# Editing a nanobody against an aspartyl protease

The nanobody covers two neighboring surfaces of an aspartyl protease: a loop that presents a leucine and a phenylalanine, and a largely hydrophobic patch bordered by polar and charged residues. All structures and binding effects described here come from computation rather than experiment.

Target: MRSVSIPLTLINLQDDGFHLLVEIVVFGQKLLAVVDTGASRSVFDMALVKNHIRDLEHTEETQATTLFTTSSTLQAVIPKIKIGRLVLKDYEAVALDLEAVNQAYESLGHPTIKAIIGSDLLLKYNATINYKKMKLFLYEA

Starting nanobody: QLQLVESGGGLVQAGGSMRLSCAASRNIDDFYTGWHRQAPGKQRELVAKIIFILKDYADSVKGRFTISRDNTKNTVYLQMNSLKVEDTAVYYCAASTLDGLNDYWGQGTQVTVSS

Backbone model:
């Protein structure tokens, strides 16, 4: 079983608790993602996706306009995600506007995130989140 | 079909705190969920929303209200601190599918803040 070990960075969001950040490479760029075991889908920033995917084959923008009017969503296939040595190709994800969480991060002096690593990815790669070592372990099936 | 049931409302003095709960009849992991409120004589307004780790709040409640969600209990919470008389309203739990095609409302719970 091949494994990948990736450092996690713990950040303090005061009343909102602690978040774990991990570095990923998407579209040839080093980006930060938050690990969220409570997210059933992995998420990428809407602007990042729109700027790098010319032909968004599954790109019907969906808005929750009647109840939650400040958000839109986009289904997207991300061509390549690198997490440490692990390479994911043609990964199905959701594009959402991450401005609200980044404003909260910025107000507390934390870096900007461009993605959320959800339970879909964590389950697929048999993840272990090790708080003692501050590492994310991913295992190829 | 999703059913939403609010609880936790009631009477509270200004400056006090109250926690609202919204129990969903099934898994809501990939739903937008949140709270709206309607004060007497006013239009219903969005108070807070949550999807995954993404949270957003109306300006009038930022710093005082906190939304959270426990997916193991299919429950959404609204922690309301430093309550003001102008927070008096019926509070409604709401949910929408990610594609925005299906919307669901709870029955509402009254919150009354006395001076």
């Amino acid at each position: 079983m091949r494994s990948v070990s990736i450092p996690l960075t713990l950040i303090n969001l005061q009343d909102d608790g602690f978040h774990l950040l991990v570095e990923i490479v998407v579209f040839g760029q080093k980006l930060l993602a938050v690990v969220d075991t409570g997210a059933s889908r992995s998420v990428f920033d809407m602007a990042l996706v729109k700027n790098h995917i010319r032909d968004l084959e599954h790109t019907e923008e969906t808005q929750a306009t009647t109840l939650f009017t400040t958000s839109s969503t986009l289904q997207a296939v991300i061509p390549k995600i690198k997490i440490g040595r692990l390479v994911l190709k043609d990964y199905e994800a959701v594009a959402l506007d991450l401005e609200a969480v980044n404003q909260a991060y910025e107000s507390l002096g934390h870096p900007t995130i461009k993605a959320i690593i959800g339970s879909d990815l964590l389950l697929k790669y048999n993840a272990t989140i090790n708080y003692k070592k501050m590492k994310l372990f991913l295992y190829e099936a | 079909q999703l059913q939403l049931v609010e609880s936790g409302g009631g009477l509270v003095q200004a400056g006090g705190s109250m926690r609202l709960s919204c129990a969903a009849s099934r898994n809501i992991d990939d739903f937008y969920t949140g709270w709206h409120r309607q004060a007497p004589g006013k239009q219903r307004e969005l108070v807070a929303k949550i999807i995954f780790i993404l949270k957003d709040y109306a300006d009038s409640v930022k710093g005082r209200f906190t939304i959270s969600r426990d997916n193991t209990k299919n429950t959404v919470y609204l922690q309301m601190n430093s309550l003001k008389v102008e927070d008096t309203a019926v509070y409604y739990c709401a949910a929408s599918t990610l594609d925005g095609l299906n919307d669901y409302w709870g029955q509402g719970t009254q919150v009354t803040v006395s001076s």

Numbering runs sequentially along each chain, without an antibody scheme. Target F68 is surrounded by binder Y32, H36, L46, K49, A94 and S96, while target L67 meets binder H36, D103 and W105. Binder F52, I53 and L54 in CDR2 cover the patch, and binder K55 pairs with target D16. Every edit is to the binder, and each design is compared with the working design, the best so far.

## Design 1: Y32V, F52M, Y104F

This combination is strongly disfavored by the calculation. It removes the CDR1 ring lying against target F68 and the CDR2 ring covering target A39, R41, V43 and L96. Binder Y104 only grazes target L67. No reliable pose emerges, so lost aromatic packing is a plausible cause at most.

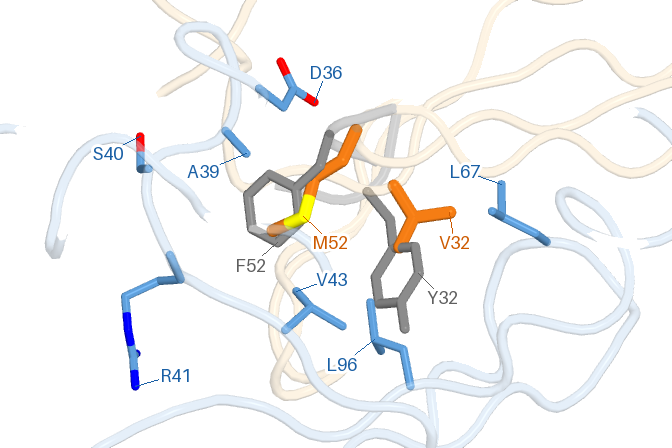
F52M and Y32V with target A39, R41, V43 and L96, showing old side chains in gray, new ones in orange and target residues in blue. Here and below, any dashes link polar atoms that lie close in one sampled model; only those that persist from model to model count as bonds in the text.

## Design 2: D29V, F52Y, L98M

These edits are favored by the calculation and enter the working design. Binder V29 brushes target G38 and S40, and its neighbor D30 gains a hydrogen bond to that serine, perhaps helped by the removal of an adjacent negative charge. Binder Y52 keeps target A39 and V43 but gives up R41 and L96. Binder M98 retains the backbone hydrogen bond to target T73 and reaches target L96.

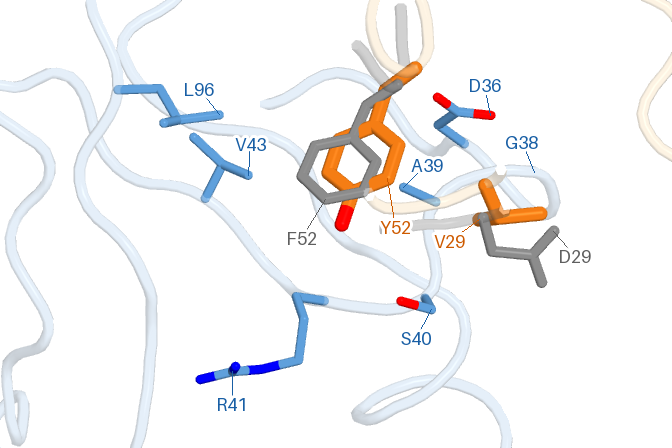
F52Y and D29V with target G38, A39, S40 and V43.

## Design 3: G34Y, Y52R, M98W

The calculation disfavors this set by a wide margin. Binder G34 sits beside target F68, where tyrosine may not fit. Binder R52 puts a charge where a ring covers nonpolar target A39 and V43, and W98 adds bulk near target T73. Without a dependable pose, these remain conjectures.

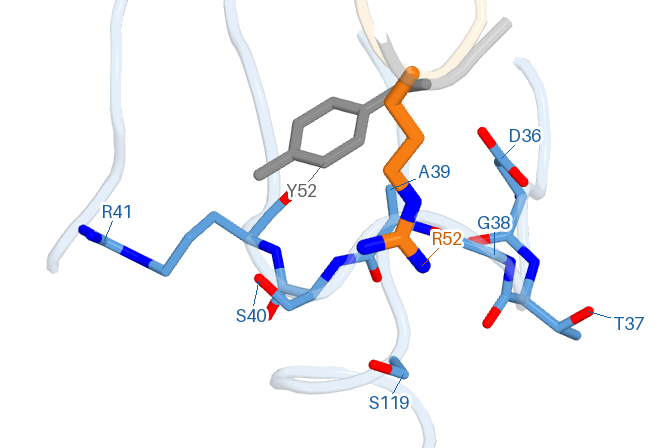
Y52R, laid onto the earlier pose, with target D36, A39 and R41.

## Design 4: G34L, K55H, A94W

Together these are heavily disfavored, and the complex cannot be modelled with confidence. Binder G34 and A94 are small residues next to target F68, so enlarging both probably crowds it. Histidine, mostly neutral, is also an unlikely substitute for lysine in the salt bridge to target D16.

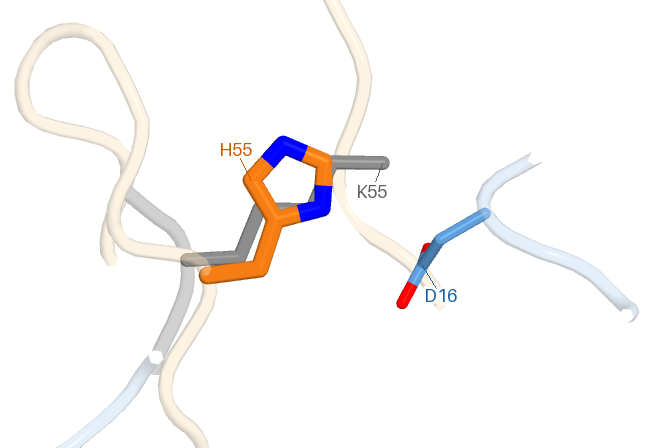
K55H with target D16.

## Design 5: Y32T, A95S, T97F

This design is neither favored nor disfavored, so the working design stays. Binder T32 and S95 make no lasting contact, and F97 only skims target S71 and T73. Binder H36 loses its hold on target L67, and binder K49 its hydrogen bond to the backbone of target F68. The contacts do not explain why these losses cost so little.

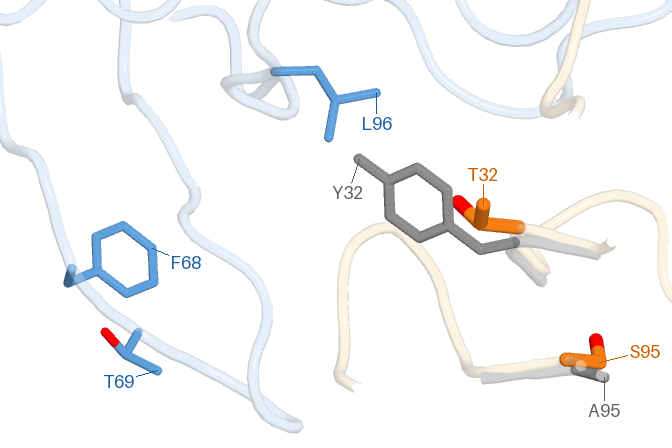
Y32T and A95S with target F68, T69 and L96.

## Design 6: V29D, Y52F, Y104G

The calculation strongly disfavors these edits and gives no trustworthy pose. Two restore starting residues near target S40 and A39. The new one, Y104G, removes little direct contact, but glycine may loosen the backbone between binder D103 and W105, which both rest on target L67.

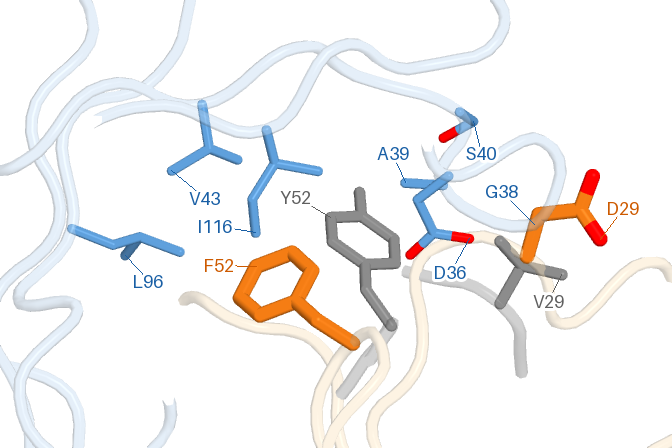
Y52F and V29D with target A39, S40 and V43.

## Design 7: K55F, G100A, Y104L

This trio is sharply disfavored, leaving the nanobody's placement uncertain. Phenylalanine cannot form the salt bridge to target D16, which is one likely cost. The other edits alter CDR3 residues that lightly touch target A64 through L67, and might change the loop's shape.

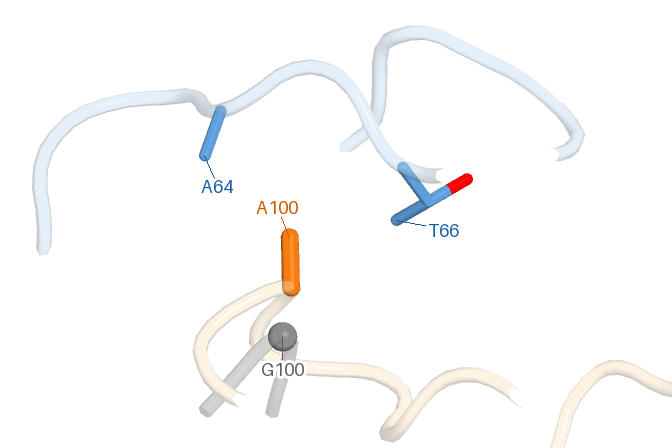
G100A with target A64 and T66.

## Design 8: V29T, G34A, G100R

The result is disfavored by the calculation. Yet each new side chain finds a partner: binder T29 meets target D16, A34 presses on target F68, and R100 hydrogen-bonds to target S71. The nanobody also sits differently, so these contacts may come at the expense of overall fit.

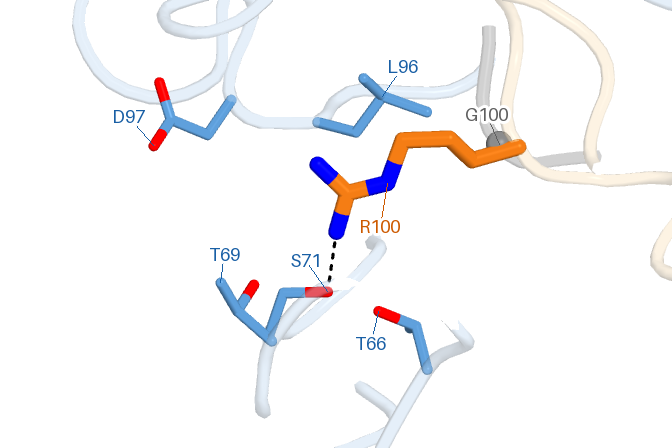
G100R, with the old binder laid onto the new pose, and target T66, T69 and S71.

## Design 9: D30L, L54Y, M98E

These changes are strongly disfavored, with no credible pose to inspect. Leucine cannot keep the side-chain hydrogen bond to target S40. Tyrosine may be too large for the site of binder L54, among target L96, L98, V101 and I116, and glutamate brings charge toward nonpolar target L96.

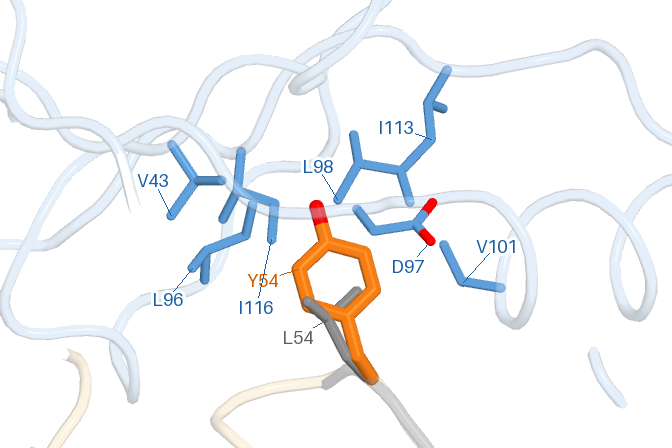
L54Y, laid onto the earlier pose, with target L96, L98, V101 and I116.

## Design 10: Y32W, L54I, L101K

The calculation favors this design, and all three edits carry forward. Binder W32 lies against target F68, though tyrosine's contact with target T69 is gone. Binder I54 meets the same hydrophobic residues as leucine, and K101 has no persistent target contact. A broader ring, a closer aliphatic fit or a more polar exposed surface could each help, but none is tested alone.

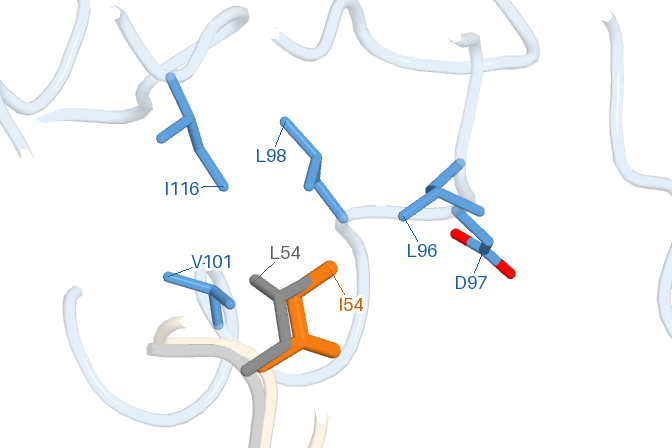
L54I with target L96, L98, V101 and I116.

## Design 11: K49M, I53W, A94I

This set is heavily disfavored by the calculation. Binder W53 reaches target V101, Y105 and I113 and hydrogen-bonds to target D36, while binder I94 adds target L67. However, binder M49 lacks lysine's hydrogen bond to target F68, binder H36 stops packing against target L67 and F68, and binder I54 leaves target L96. Extra bulk appears to gain contacts by displacing established ones.

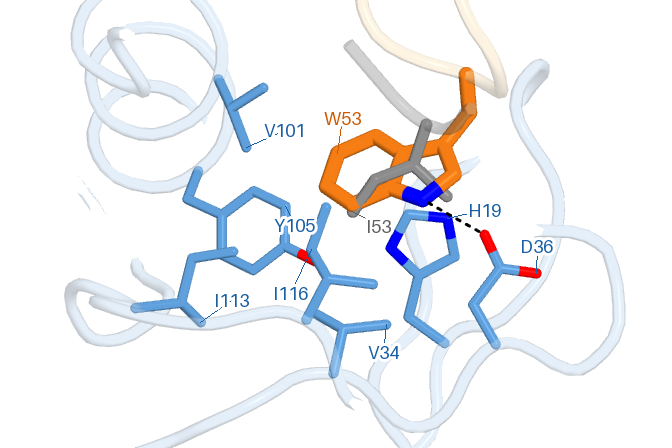
I53W with target H19, V34, D36, V101 and Y105.

## Design 12: W32Y, I54Y, D103H

Here the edits are strongly disfavored and yield no reliable pose. Binder Y32 is compatible with earlier working designs, which shifts suspicion to the others. Tyrosine at 54 may again overfill the hydrophobic patch, and binder H103 changes a residue that supports target L67.

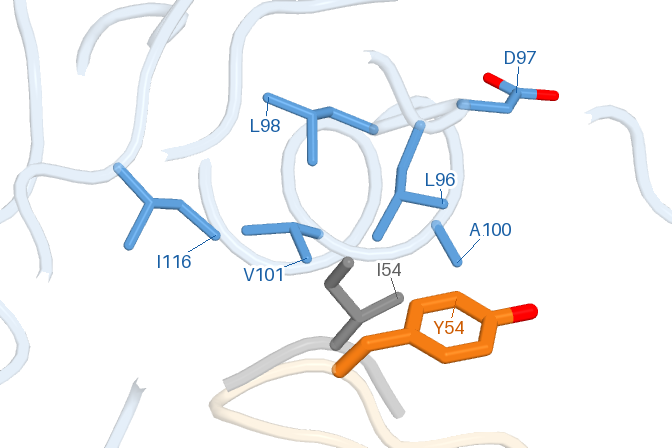
I54Y with target L96, L98, V101 and I116.

## Design 13: V29D, Y52F, K101L

Restoring these starting residues is disfavored. Binder F52 regains target L96, binder S96 picks up target T66 and the L67 backbone, and binder L101 has no steady partner. Meanwhile binder D30 loses its hydrogen bond to target S40. This mirrors design 2 and suggests that binder V29, Y52 or both support that bond.

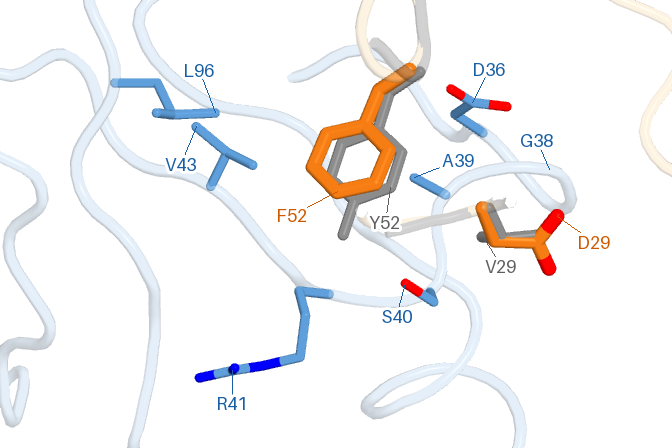
Y52F and V29D with target A39, S40, V43 and L96.

## Design 14: W32T, I53Y, Y104W

The calculation sharply disfavors this combination and cannot place it confidently. Threonine removes the ring beside target F68, though design 5 tolerates that. Likelier causes are an aromatic crowding target H19, V34, D36 and I116, where binder I53 fits, or added bulk near target L67.

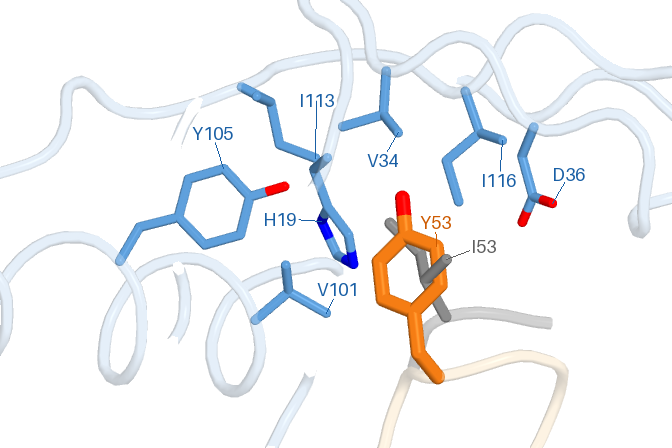
I53Y with target H19, V34, D36 and I116.

## Design 15: D30A, S96L, G100K

These edits are disfavored by a large margin, and the pose is unresolved. Alanine removes the group that bonds to target S40. Leucine may crowd target F68, while lysine replaces a flexible CDR3 glycine close to target A64 through T66.

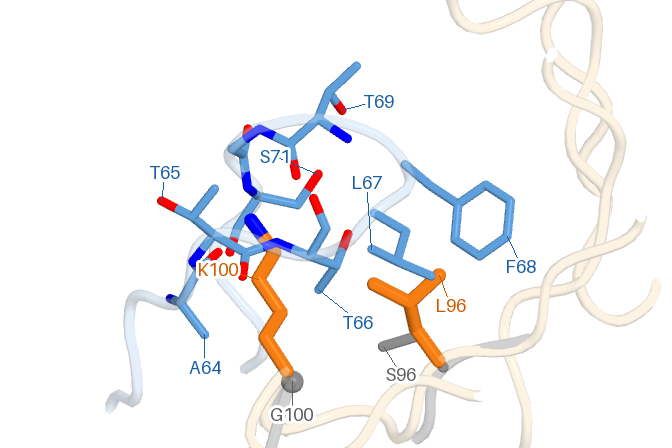
G100K and S96L, laid onto the earlier pose, with target A64, T66, L67 and F68.

## Design 16: I53P, S96H, Y104D

This design is strongly disfavored by the calculation. With no dependable pose, the reasons are inferred. Proline constrains CDR2 and offers less surface to target V34 and I116, histidine adds bulk beside target F68, and aspartate places a charge near target L67.

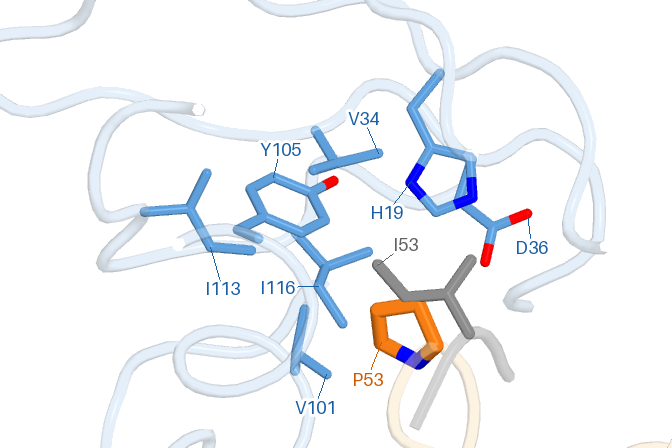
I53P, laid onto the earlier pose, with target H19, V34, D36 and I116.

## The final design

Design 10 is the best overall, carrying D29V, Y32W, F52Y, L54I, L98M and L101K. The calculation strongly favors it over the start, and its predicted interface is moderately confident.

Final nanobody: QLQLVESGGGLVQAGGSMRLSCAASRNIVDFWTGWHRQAPGKQRELVAKIIYIIKDYADSVKGRFTISRDNTKNTVYLQMNSLKVEDTAVYYCAASTMDGKNDYWGQGTQVTVSS

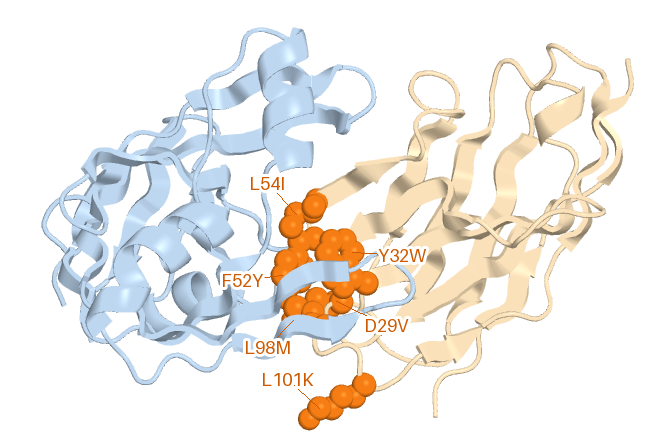
The final complex, with the target pale blue, the binder pale orange and side chains that differ from the start as orange spheres.

## What this target wants from a binder

The predictions favor enclosing target L67 and F68 with binder W32, H36, L46, K49, D103 and W105, while keeping binder positions 34, 94 and 96 small. On the hydrophobic patch, they favor binder Y52 followed by medium-sized aliphatic side chains at 53 and 54. At its edges, they favor a positive charge at binder 55 for target D16 and a hydrogen-bond acceptor at binder 30 for target S40.

Designs fare poorly in the calculation when they put aromatics at binder 53 or 54, enlarge the small residues around target F68, or replace binder D30, K55, G100 or Y104. Because the edits always come in groups, these preferences are patterns across designs and remain inferences for any single position.